An aspartate sits at the edge of a largely nonpolar patch on our target, an AbrB family transcriptional regulator from Thermoprotei. Facing it is a helical minibinder of 68 residues.

Target sequence: MKIREIVKVDSKGRITIPLVIREALDIREGMNVLLIADTSKKEVIVSPISQEAQLLEIEFEMEDRPGALAEVVSELARQGVDMIITRCTALKRGETAECLVVADVSKSTITTEKELEKLLNRLEPIRMVKVRSFQKSL

Starting binder: MKDQIKSFIEELRELIEKGEDEFLLEQILKVAENAFSVSDLESLSPETLKEYNEAVSKAKEILKEKSQ

Co-folded model of the target and the binder:
């Protein structure tokens, strides 16, 4: 369902998410939202997250072959990792791809950067991985 | 990335049919919608793009029903 609303930014830089959008996305008072800005497109993605979220950034390079990404995603999901945002780009078409994942590990069996790197490095299509804590401005 | 997208279509269809792993279905769907660029999707045949859109739509429907 597509919902279109125009809202005004106030003098303090605030906007109100319209009620119809909050209801459609199950956004309630007290919930946190993740804002990811794409400055080249001048867009922002708003994603609700739990208050207990533990966010990690996962950057990896993998073989660009059939099933490689699905294998990585499936293993992360088996550990309980919630992949809130995933973006992949072919680095060399047909050989390697680079992906960035913003993940919530609060319900995962694996919750640290080093443990997650260790898990992912064991997967056959993985060529490089780096995991870091998600940086909070405030 | 064409082959990765086709793999995701197959995975979505399998998870939809089995209906037993809602969290995995949710994660595969999220990645399918976020990971691939517009140019990657535009490189698909019309038949494959239709299959992608149908699998995505069905997965969303299943997940919405279970949240109600």
């Amino acid at each position: 369902m597509k919902i279109r609303e125009i809202v005004k930014v106030d003098s303090k830089g605030r906007i109100t998410i319209p009620l119809v959008i909050r209801e459609a996305l199950d956004i309630r008072e007290g919930m946190n939202v993740l804002l990811i800005a794409d400055t080249s497109k001048k867009e922002v993605i708003v994603s609700p997250i739990s208050q207990e979220a533990q966010l990690l950034e996962i950057e990896f390079e993998m073989e660009d072959r059939p099933g490689a990404l699905a294998e990585v995603v499936s293993e992360l999901a088996r550990q309980g990792v919630d992949m809130i945002i995933t973006r992949c780009t072919a680095l060399k078409r047909g050989e390697t791809a680079e992906c960035l994942v913003v993940a919530d590990v609060s319900k995962s069996t694996i919750t640290t950067e080093k443990e997650l790197e260790k898990l992912l490095n064991r997967l056959e299509p993985i060529r490089m991985v780096k995991v870091r804590s998600f940086q909070k401005s405030l | 990335m064409k082959d990765q997208i086709k793999s995701f279509i197959e995975e979505l269809r399998e998870l939809i049919e089995k209906g037993e792993d809602e969290f995995l279905l949710e994660q595969i769907l999220k990645v399918a919608e976020n990971a691939f660029s517009v140019s990657d999707l535009e490189s698909l045949s019309p038949e494959t793009l239709k299959e992608y859109n149908e699998a995505v739509s069905k997965a969303k429907e299943i997940l919405k029903e279970k949240s109600q």

Every structure and outcome here is computed, not measured. Each design is compared with the parent, the best design so far. Substituted residues belong to the binder, and the partners they touch belong to the target.

Problem: Phe8 rests on Leu69 and Ala70, Gln27 hydrogen-bonds to Asp82 and the Met83 backbone, and Val31 touches Leu69, Val73 and Thr86. Is F8N+Q27V+V31Y predicted to raise, lower or preserve binding?

Solution: Lower it sharply, with no reliable pose. Valine cannot make glutamine's side-chain hydrogen bonds, and tyrosine may crowd the interface.

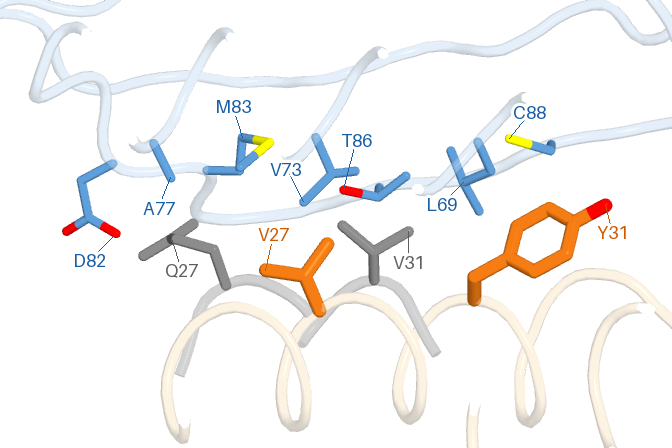
Q27V+V31Y near target Leu69, Val73 and Asp82, with old side chains gray, new ones orange and target residues blue. Only one of the repeated predictions is pictured each time, with dashes for its possible hydrogen bonds; a bond that most other predictions lack is treated as absent in the text.

Problem: Phe8 covers Leu69 and Ala70, Leu24 touches Ser74, and Ala35 makes backbone hydrogen bonds with Thr86 and Cys88. How does F8I+L24V+A35R change predicted affinity?

Solution: It lowers it. Val24 adds Ala77 and Arg78, but Ile8 and Arg35 only graze the target. The backbone bonds of binder positions 4 and 35 vanish, suggesting that arginine fits poorly against the strand.

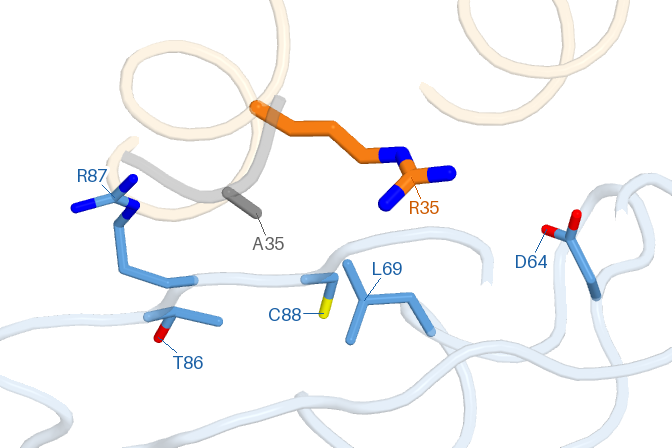
A35R beside target Thr86, Arg87 and Cys88.

Problem: Gln4 bonds to the backbone of Arg65, Ala68 and Leu69, Phe23 covers Ala77 and Gly80 through Asp82, and Ala35 pairs with the strand. Going by predicted binding, would we regret ordering Q4T+F23M+A35E?

Solution: Probably; it is much worse and has no convincing placement. Threonine may be too short to reach glutamine's partners.

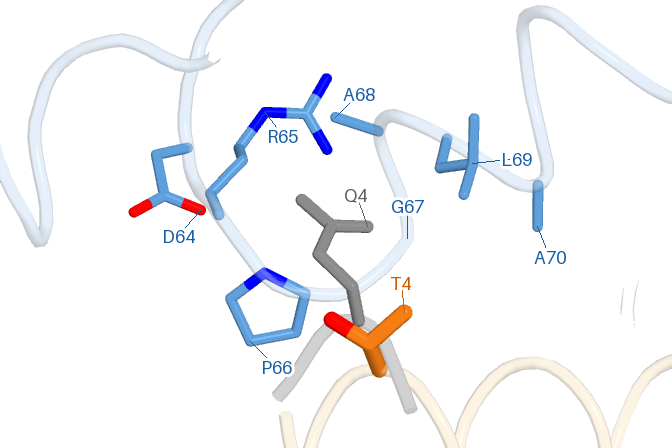
Q4T near target Arg65, Ala68 and Leu69.

Problem: Phe8 and Val31 share Leu69, while Gln27 bonds to Asp82 and Met83. What does F8L+Q27M+V31L do to modelled binding?

Solution: It weakens it. Met27 gains Val73 and Leu76 but has no hydrogen bonds, Leu31 loses Thr86, and Leu8 skims Ala70. Added nonpolar contact apparently cannot replace the polar anchoring.

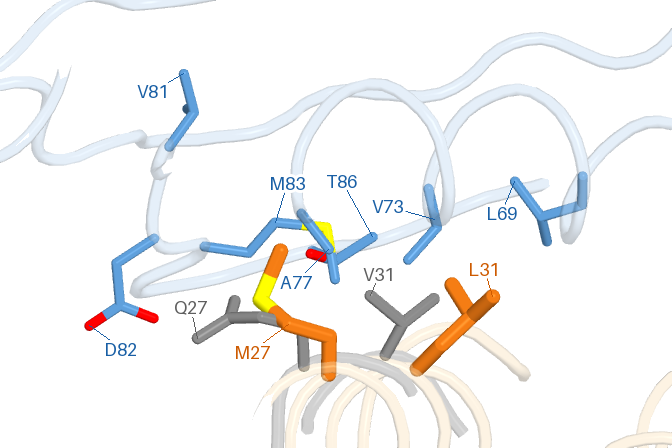
Q27M+V31L near target Val73, Asp82 and Met83.

Problem: Asp3 touches Pro66, Ser7 bonds to the Gly67 backbone, and Val31 meets Leu69, Val73 and Thr86. Is D3W+S7D+V31L predicted to be deleterious?

Solution: Yes, severely, and the pose is uncertain. Aspartate cannot donate a hydrogen bond as serine does, though either larger side chain could also interfere.

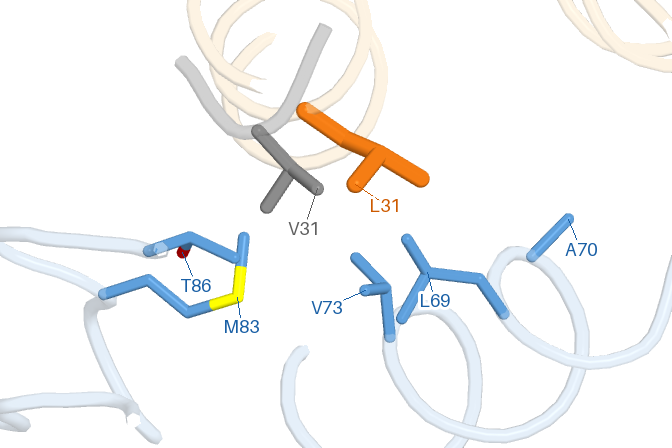
V31L among target Leu69, Val73 and Thr86.

Problem: Phe8 lies on Leu69 and Ala70, while the binder's Glu26 and Lys66 make no lasting contact. What affinity change is expected for F8L+E26K+K66A?

Solution: An increase, and this becomes the parent. Leu8 keeps only Ala70, the other two remain off the interface, and binder Met1 picks up Ala90. These contacts do little to explain the gain.

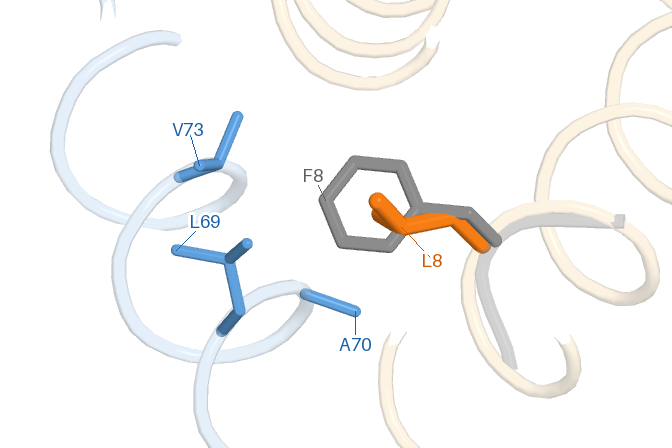
F8L near target Leu69, Ala70 and Val73.

Problem: Leu24 touches Ser74, Gln27 holds Asp82 and Met83, and Ile28 rests on Val73. Is L24A+Q27A+I28G predicted to raise, lower or preserve binding?

Solution: Lower it greatly, leaving no dependable pose. Trimming all three probably hollows out the contact face, and glycine may destabilize the binder's second helix.

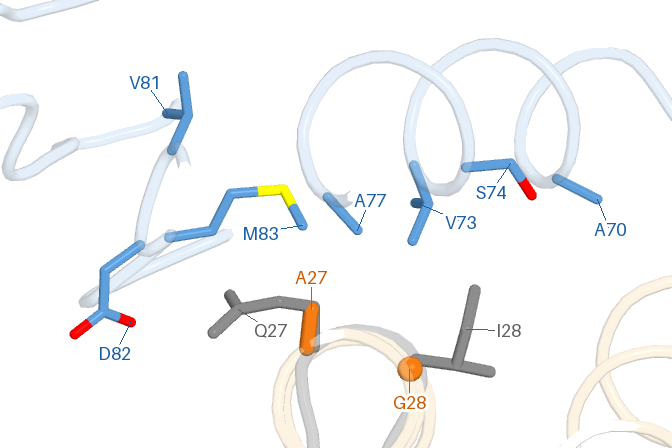
Q27A+I28G near target Val73, Asp82 and Met83.

Problem: Asp3 touches Pro66, Glu11 brushes Ser74, and Phe36 leans on Leu69. How does D3V+E11D+F36Y change predicted affinity?

Solution: It lowers it substantially. Val3 adds Arg65, Asp11 brushes Ala70, and Tyr36 keeps Leu69. Binder Gln27 loses its packing against Asp82, but such small shifts leave the drop unexplained.

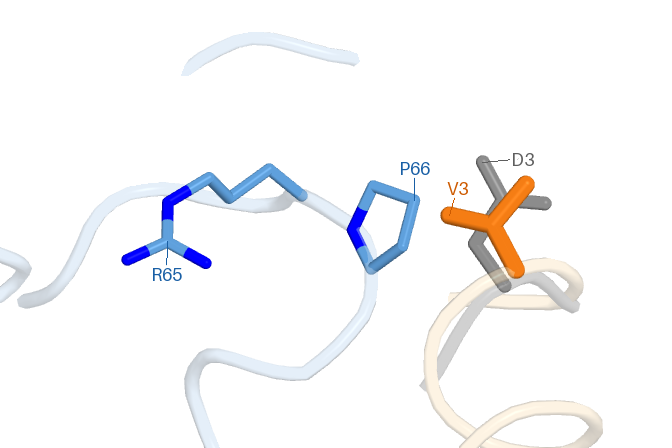
D3V beside target Arg65 and Pro66.

Problem: Gln27 and Lys30 both engage Asp82 and the Met83 backbone, lysine forming a salt bridge with the aspartate, while Ile28 touches Val73. Would the predictions make us regret ordering Q27F+I28N+K30A?

Solution: Probably; binding is far worse, with no trustworthy pose. The chemistry seems backwards, with nonpolar groups facing the aspartate and an amide facing the valine.

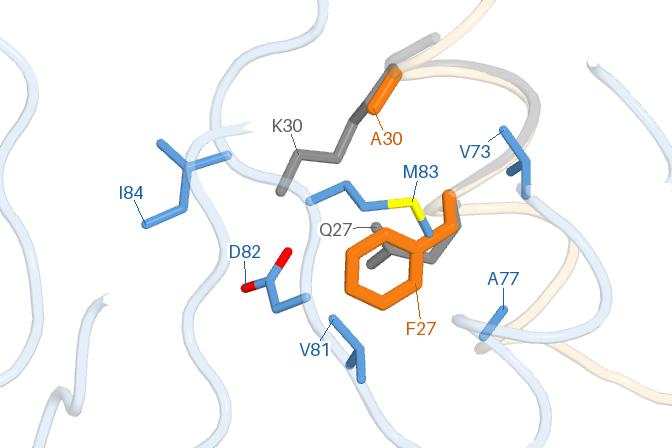
Q27F+K30A overlaid on the parent's pose, near target Asp82 and Met83.

Problem: Met1 touches Cys88 and Ala90, Phe23 spans Ala77 and Gly80 through Asp82, and Phe36 meets Leu69. What does M1S+F23L+F36M do to modelled binding?

Solution: It weakens it drastically, and no clear pose emerges. Losing both rings and the methionine plausibly removes packing at both ends of the interface.

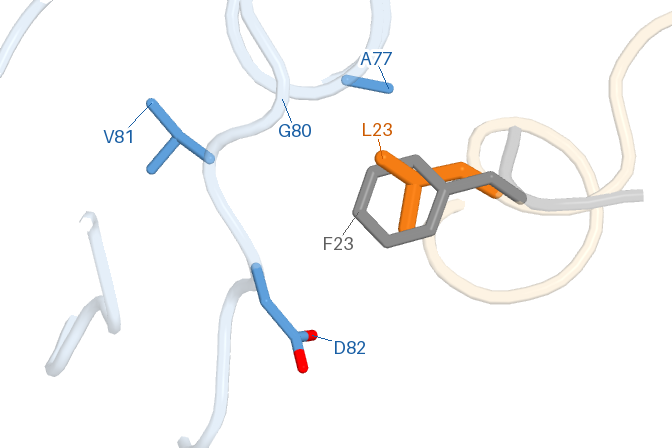
F23L near target Ala77, Gly80 and Val81.

Problem: Gln4 bonds to Asp64 and the Arg65 and Leu69 backbone, Lys30 pairs with Asp82, and Ala35 with Thr86 and Cys88. Is Q4W+K30F+A35I predicted to be deleterious?

Solution: Yes. Trp4 keeps the Asp64 bond and packs widely, Phe30 lies along Met83 through Thr86, and binder Lys26 takes over the salt bridge. Yet all three substituted positions lose their bonds to target backbone, which likely outweighs the added packing.

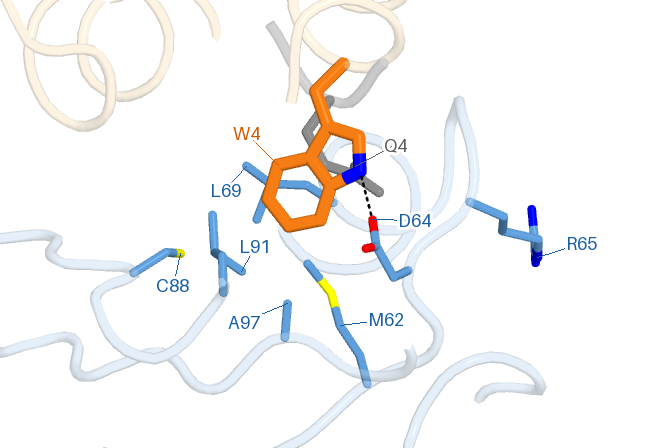
Q4W among target Met62, Asp64 and Leu69.

Problem: Glu11 grazes Ser74, Asn34 just reaches Ile84, Thr86 and Arg87, and Leu41 has no stable partner. What affinity change is expected for E11V+N34Q+L41F?

Solution: An increase, so this is the new parent. Val11 grazes Ala70, Phe41 stays off the target, and Gln34 hydrogen-bonds to the Ile84 and Thr86 backbone. Glutamine's extra reach is a plausible cause, though it is not tested alone.

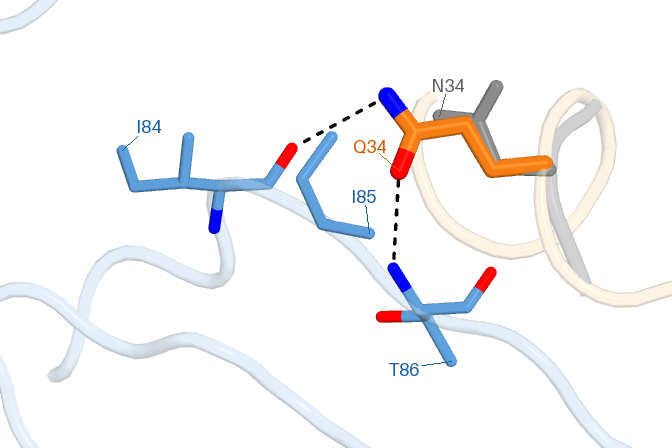
N34Q beside target Ile84, Ile85 and Thr86.

Problem: Leu8 touches Ala70, while Phe23 and Gln27 meet around Ala77 and Asp82. Is L8M+F23E+Q27H predicted to raise, lower or preserve binding?

Solution: Lower it. Met8 keeps Ala70, but Glu23 disengages, perhaps repelled by Asp82, and His27 retains only Ala77, without hydrogen bonds.

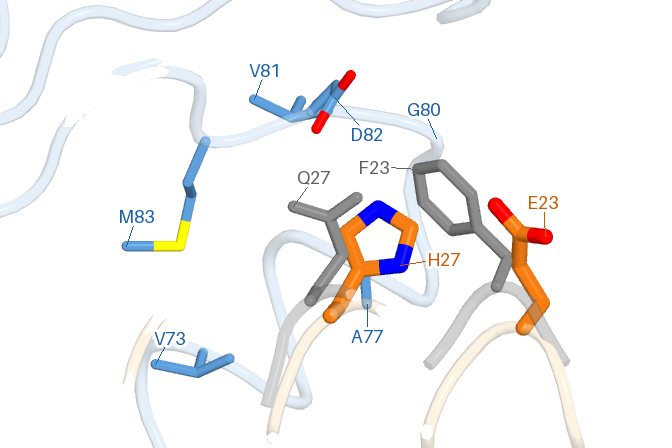
F23E+Q27H near target Ala77, Asp82 and Met83.

Problem: Leu8 rests on Ala70, Gln27 bonds to Asp82 and Met83, and Phe36 touches Leu69. How does L8Q+Q27M+F36L change predicted affinity?

Solution: It lowers it steeply. Gln8 makes only glancing contact, Leu36 lets go, and Met27 again packs without hydrogen bonds. Polar anchoring and nonpolar cover probably suffer together.

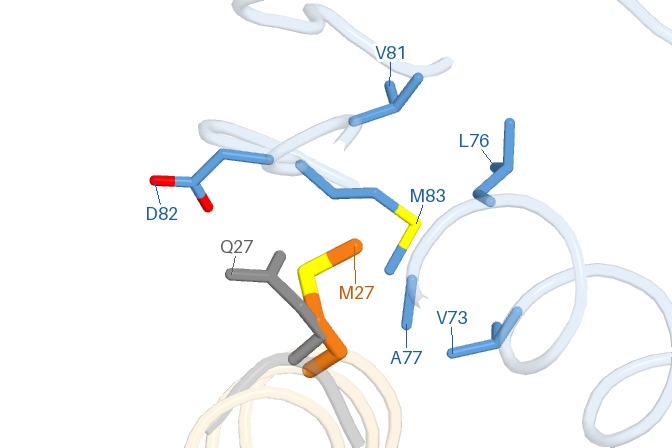
Q27M near target Ala77, Asp82 and Met83.

Problem: Leu24 meets Ser74, Gln27 bonds to Asp82 and Met83, and Val31 sits against Leu69, Val73 and Thr86. On predicted binding, would we regret ordering L24S+Q27R+V31Y?

Solution: Probably; it is much worse, with no settled pose. Arginine could complement Asp82 in charge, but it and tyrosine may be too bulky here.

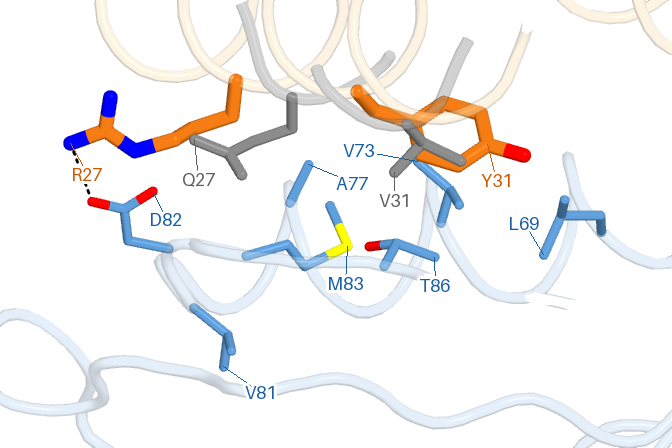
Q27R+V31Y near target Leu69, Val73 and Asp82.

Problem: Val11 skims Ala70, Gln27 bonds to Asp82 and Met83, and Gln34 to Ile84 and Thr86. What does V11L+Q27K+Q34I do to modelled binding?

Solution: It weakens it greatly, leaving the placement in doubt. Both amides can donate and accept hydrogen bonds, whereas lysine only donates and isoleucine's side chain does neither.

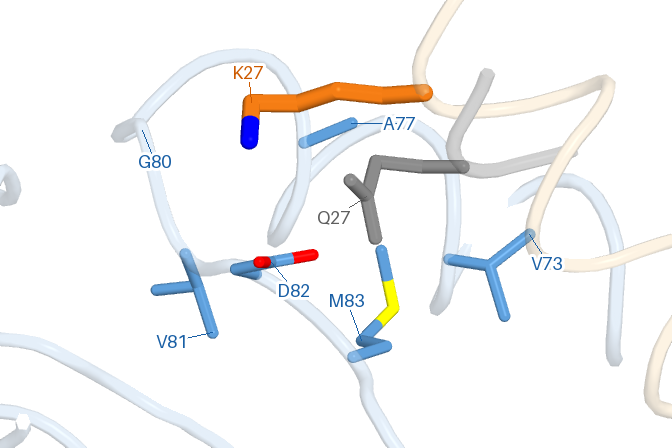
Q27K near target Ala77, Asp82 and Met83.

Problem: Gln4 bonds to Asp64 and the Arg65, Ala68 and Leu69 backbone, while Gln34 and Ala35 bond along the strand from Ile84 to Cys88. Is Q4M+Q34R+A35V predicted to be deleterious?

Solution: Yes, strongly. Met4 touches Met62 and Asp64, Arg34 brushes the strand, and Val35 meets Leu69, Arg87 and Cys88. None keeps its hydrogen bonds, the likely reason.

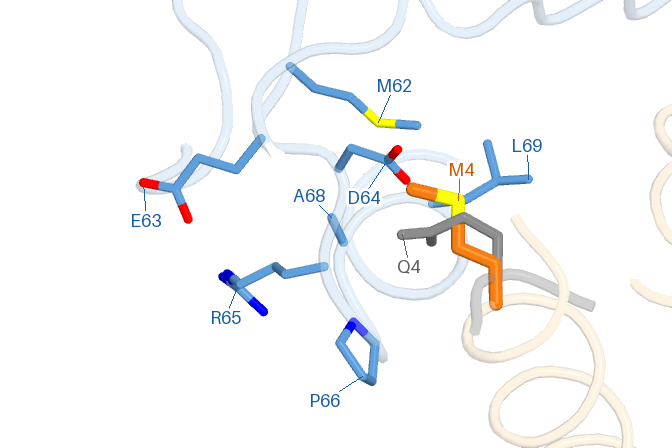
Q4M near target Met62, Asp64 and Arg65.

Problem: Gln4 holds Asp64 and the nearby backbone, Leu8 touches Ala70, and Ile28 touches Val73. What affinity change is expected for Q4R+L8I+I28L?

Solution: A large decrease. Ile8 and Leu28 keep their partners, and Arg4 forms a salt bridge with Asp64 but loses the backbone bonds. Charge pairing seems a poor replacement for them.

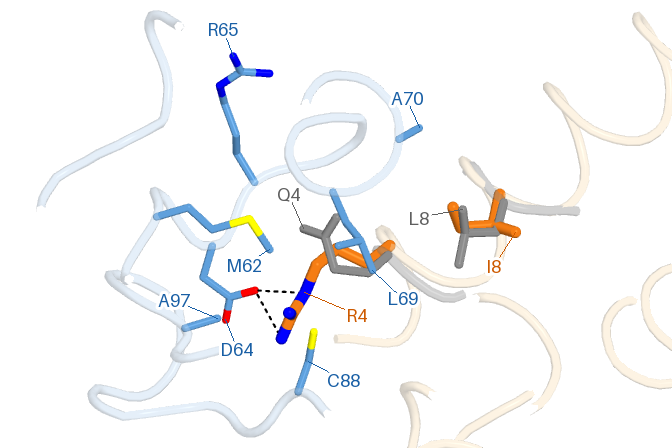
Q4R+L8I near target Asp64, Leu69 and Ala70.

The best design overall carries F8L+E26K+K66A and E11V+N34Q+L41F. It has a confidently modelled interface and is predicted to bind far better than the start.

Final binder: MKDQIKSLIEVLRELIEKGEDEFLLKQILKVAEQAFSVSDFESLSPETLKEYNEAVSKAKEILKEASQ

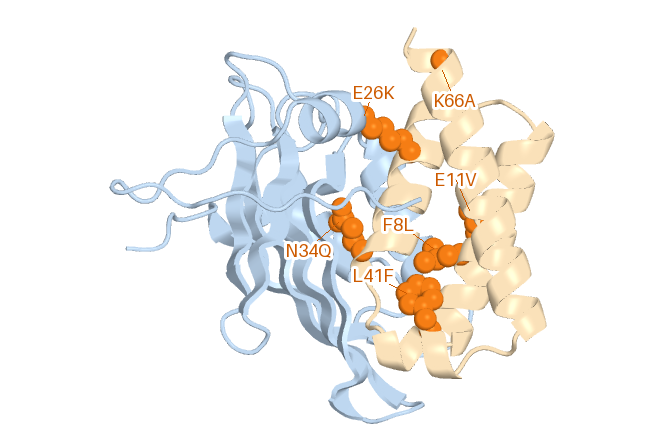
The final complex, target pale blue and binder pale orange, with side chains that differ from the start as orange spheres.

What does this target want? The predictions favor a binder that hydrogen-bonds to its exposed backbone: Gln4 at the loop leading into Leu69, Ser7 at Gly67, Gln27 and Lys30 at Met83 and the neighboring Asp82 side chain, and Gln34 and the Ala35 backbone along the strand from Ile84 to Cys88.

Around these, they favor compact nonpolar side chains, with binder Leu8, Leu24, Ile28 and Val31 over the target helix, flanked by the rings of Phe23 and Phe36. They disfavor trading the glutamines for charged or greasy residues, enlarging Val31 or Ala35, and stripping away the nonpolar cover. Because substitutions always come in groups, each single-position preference remains an inference.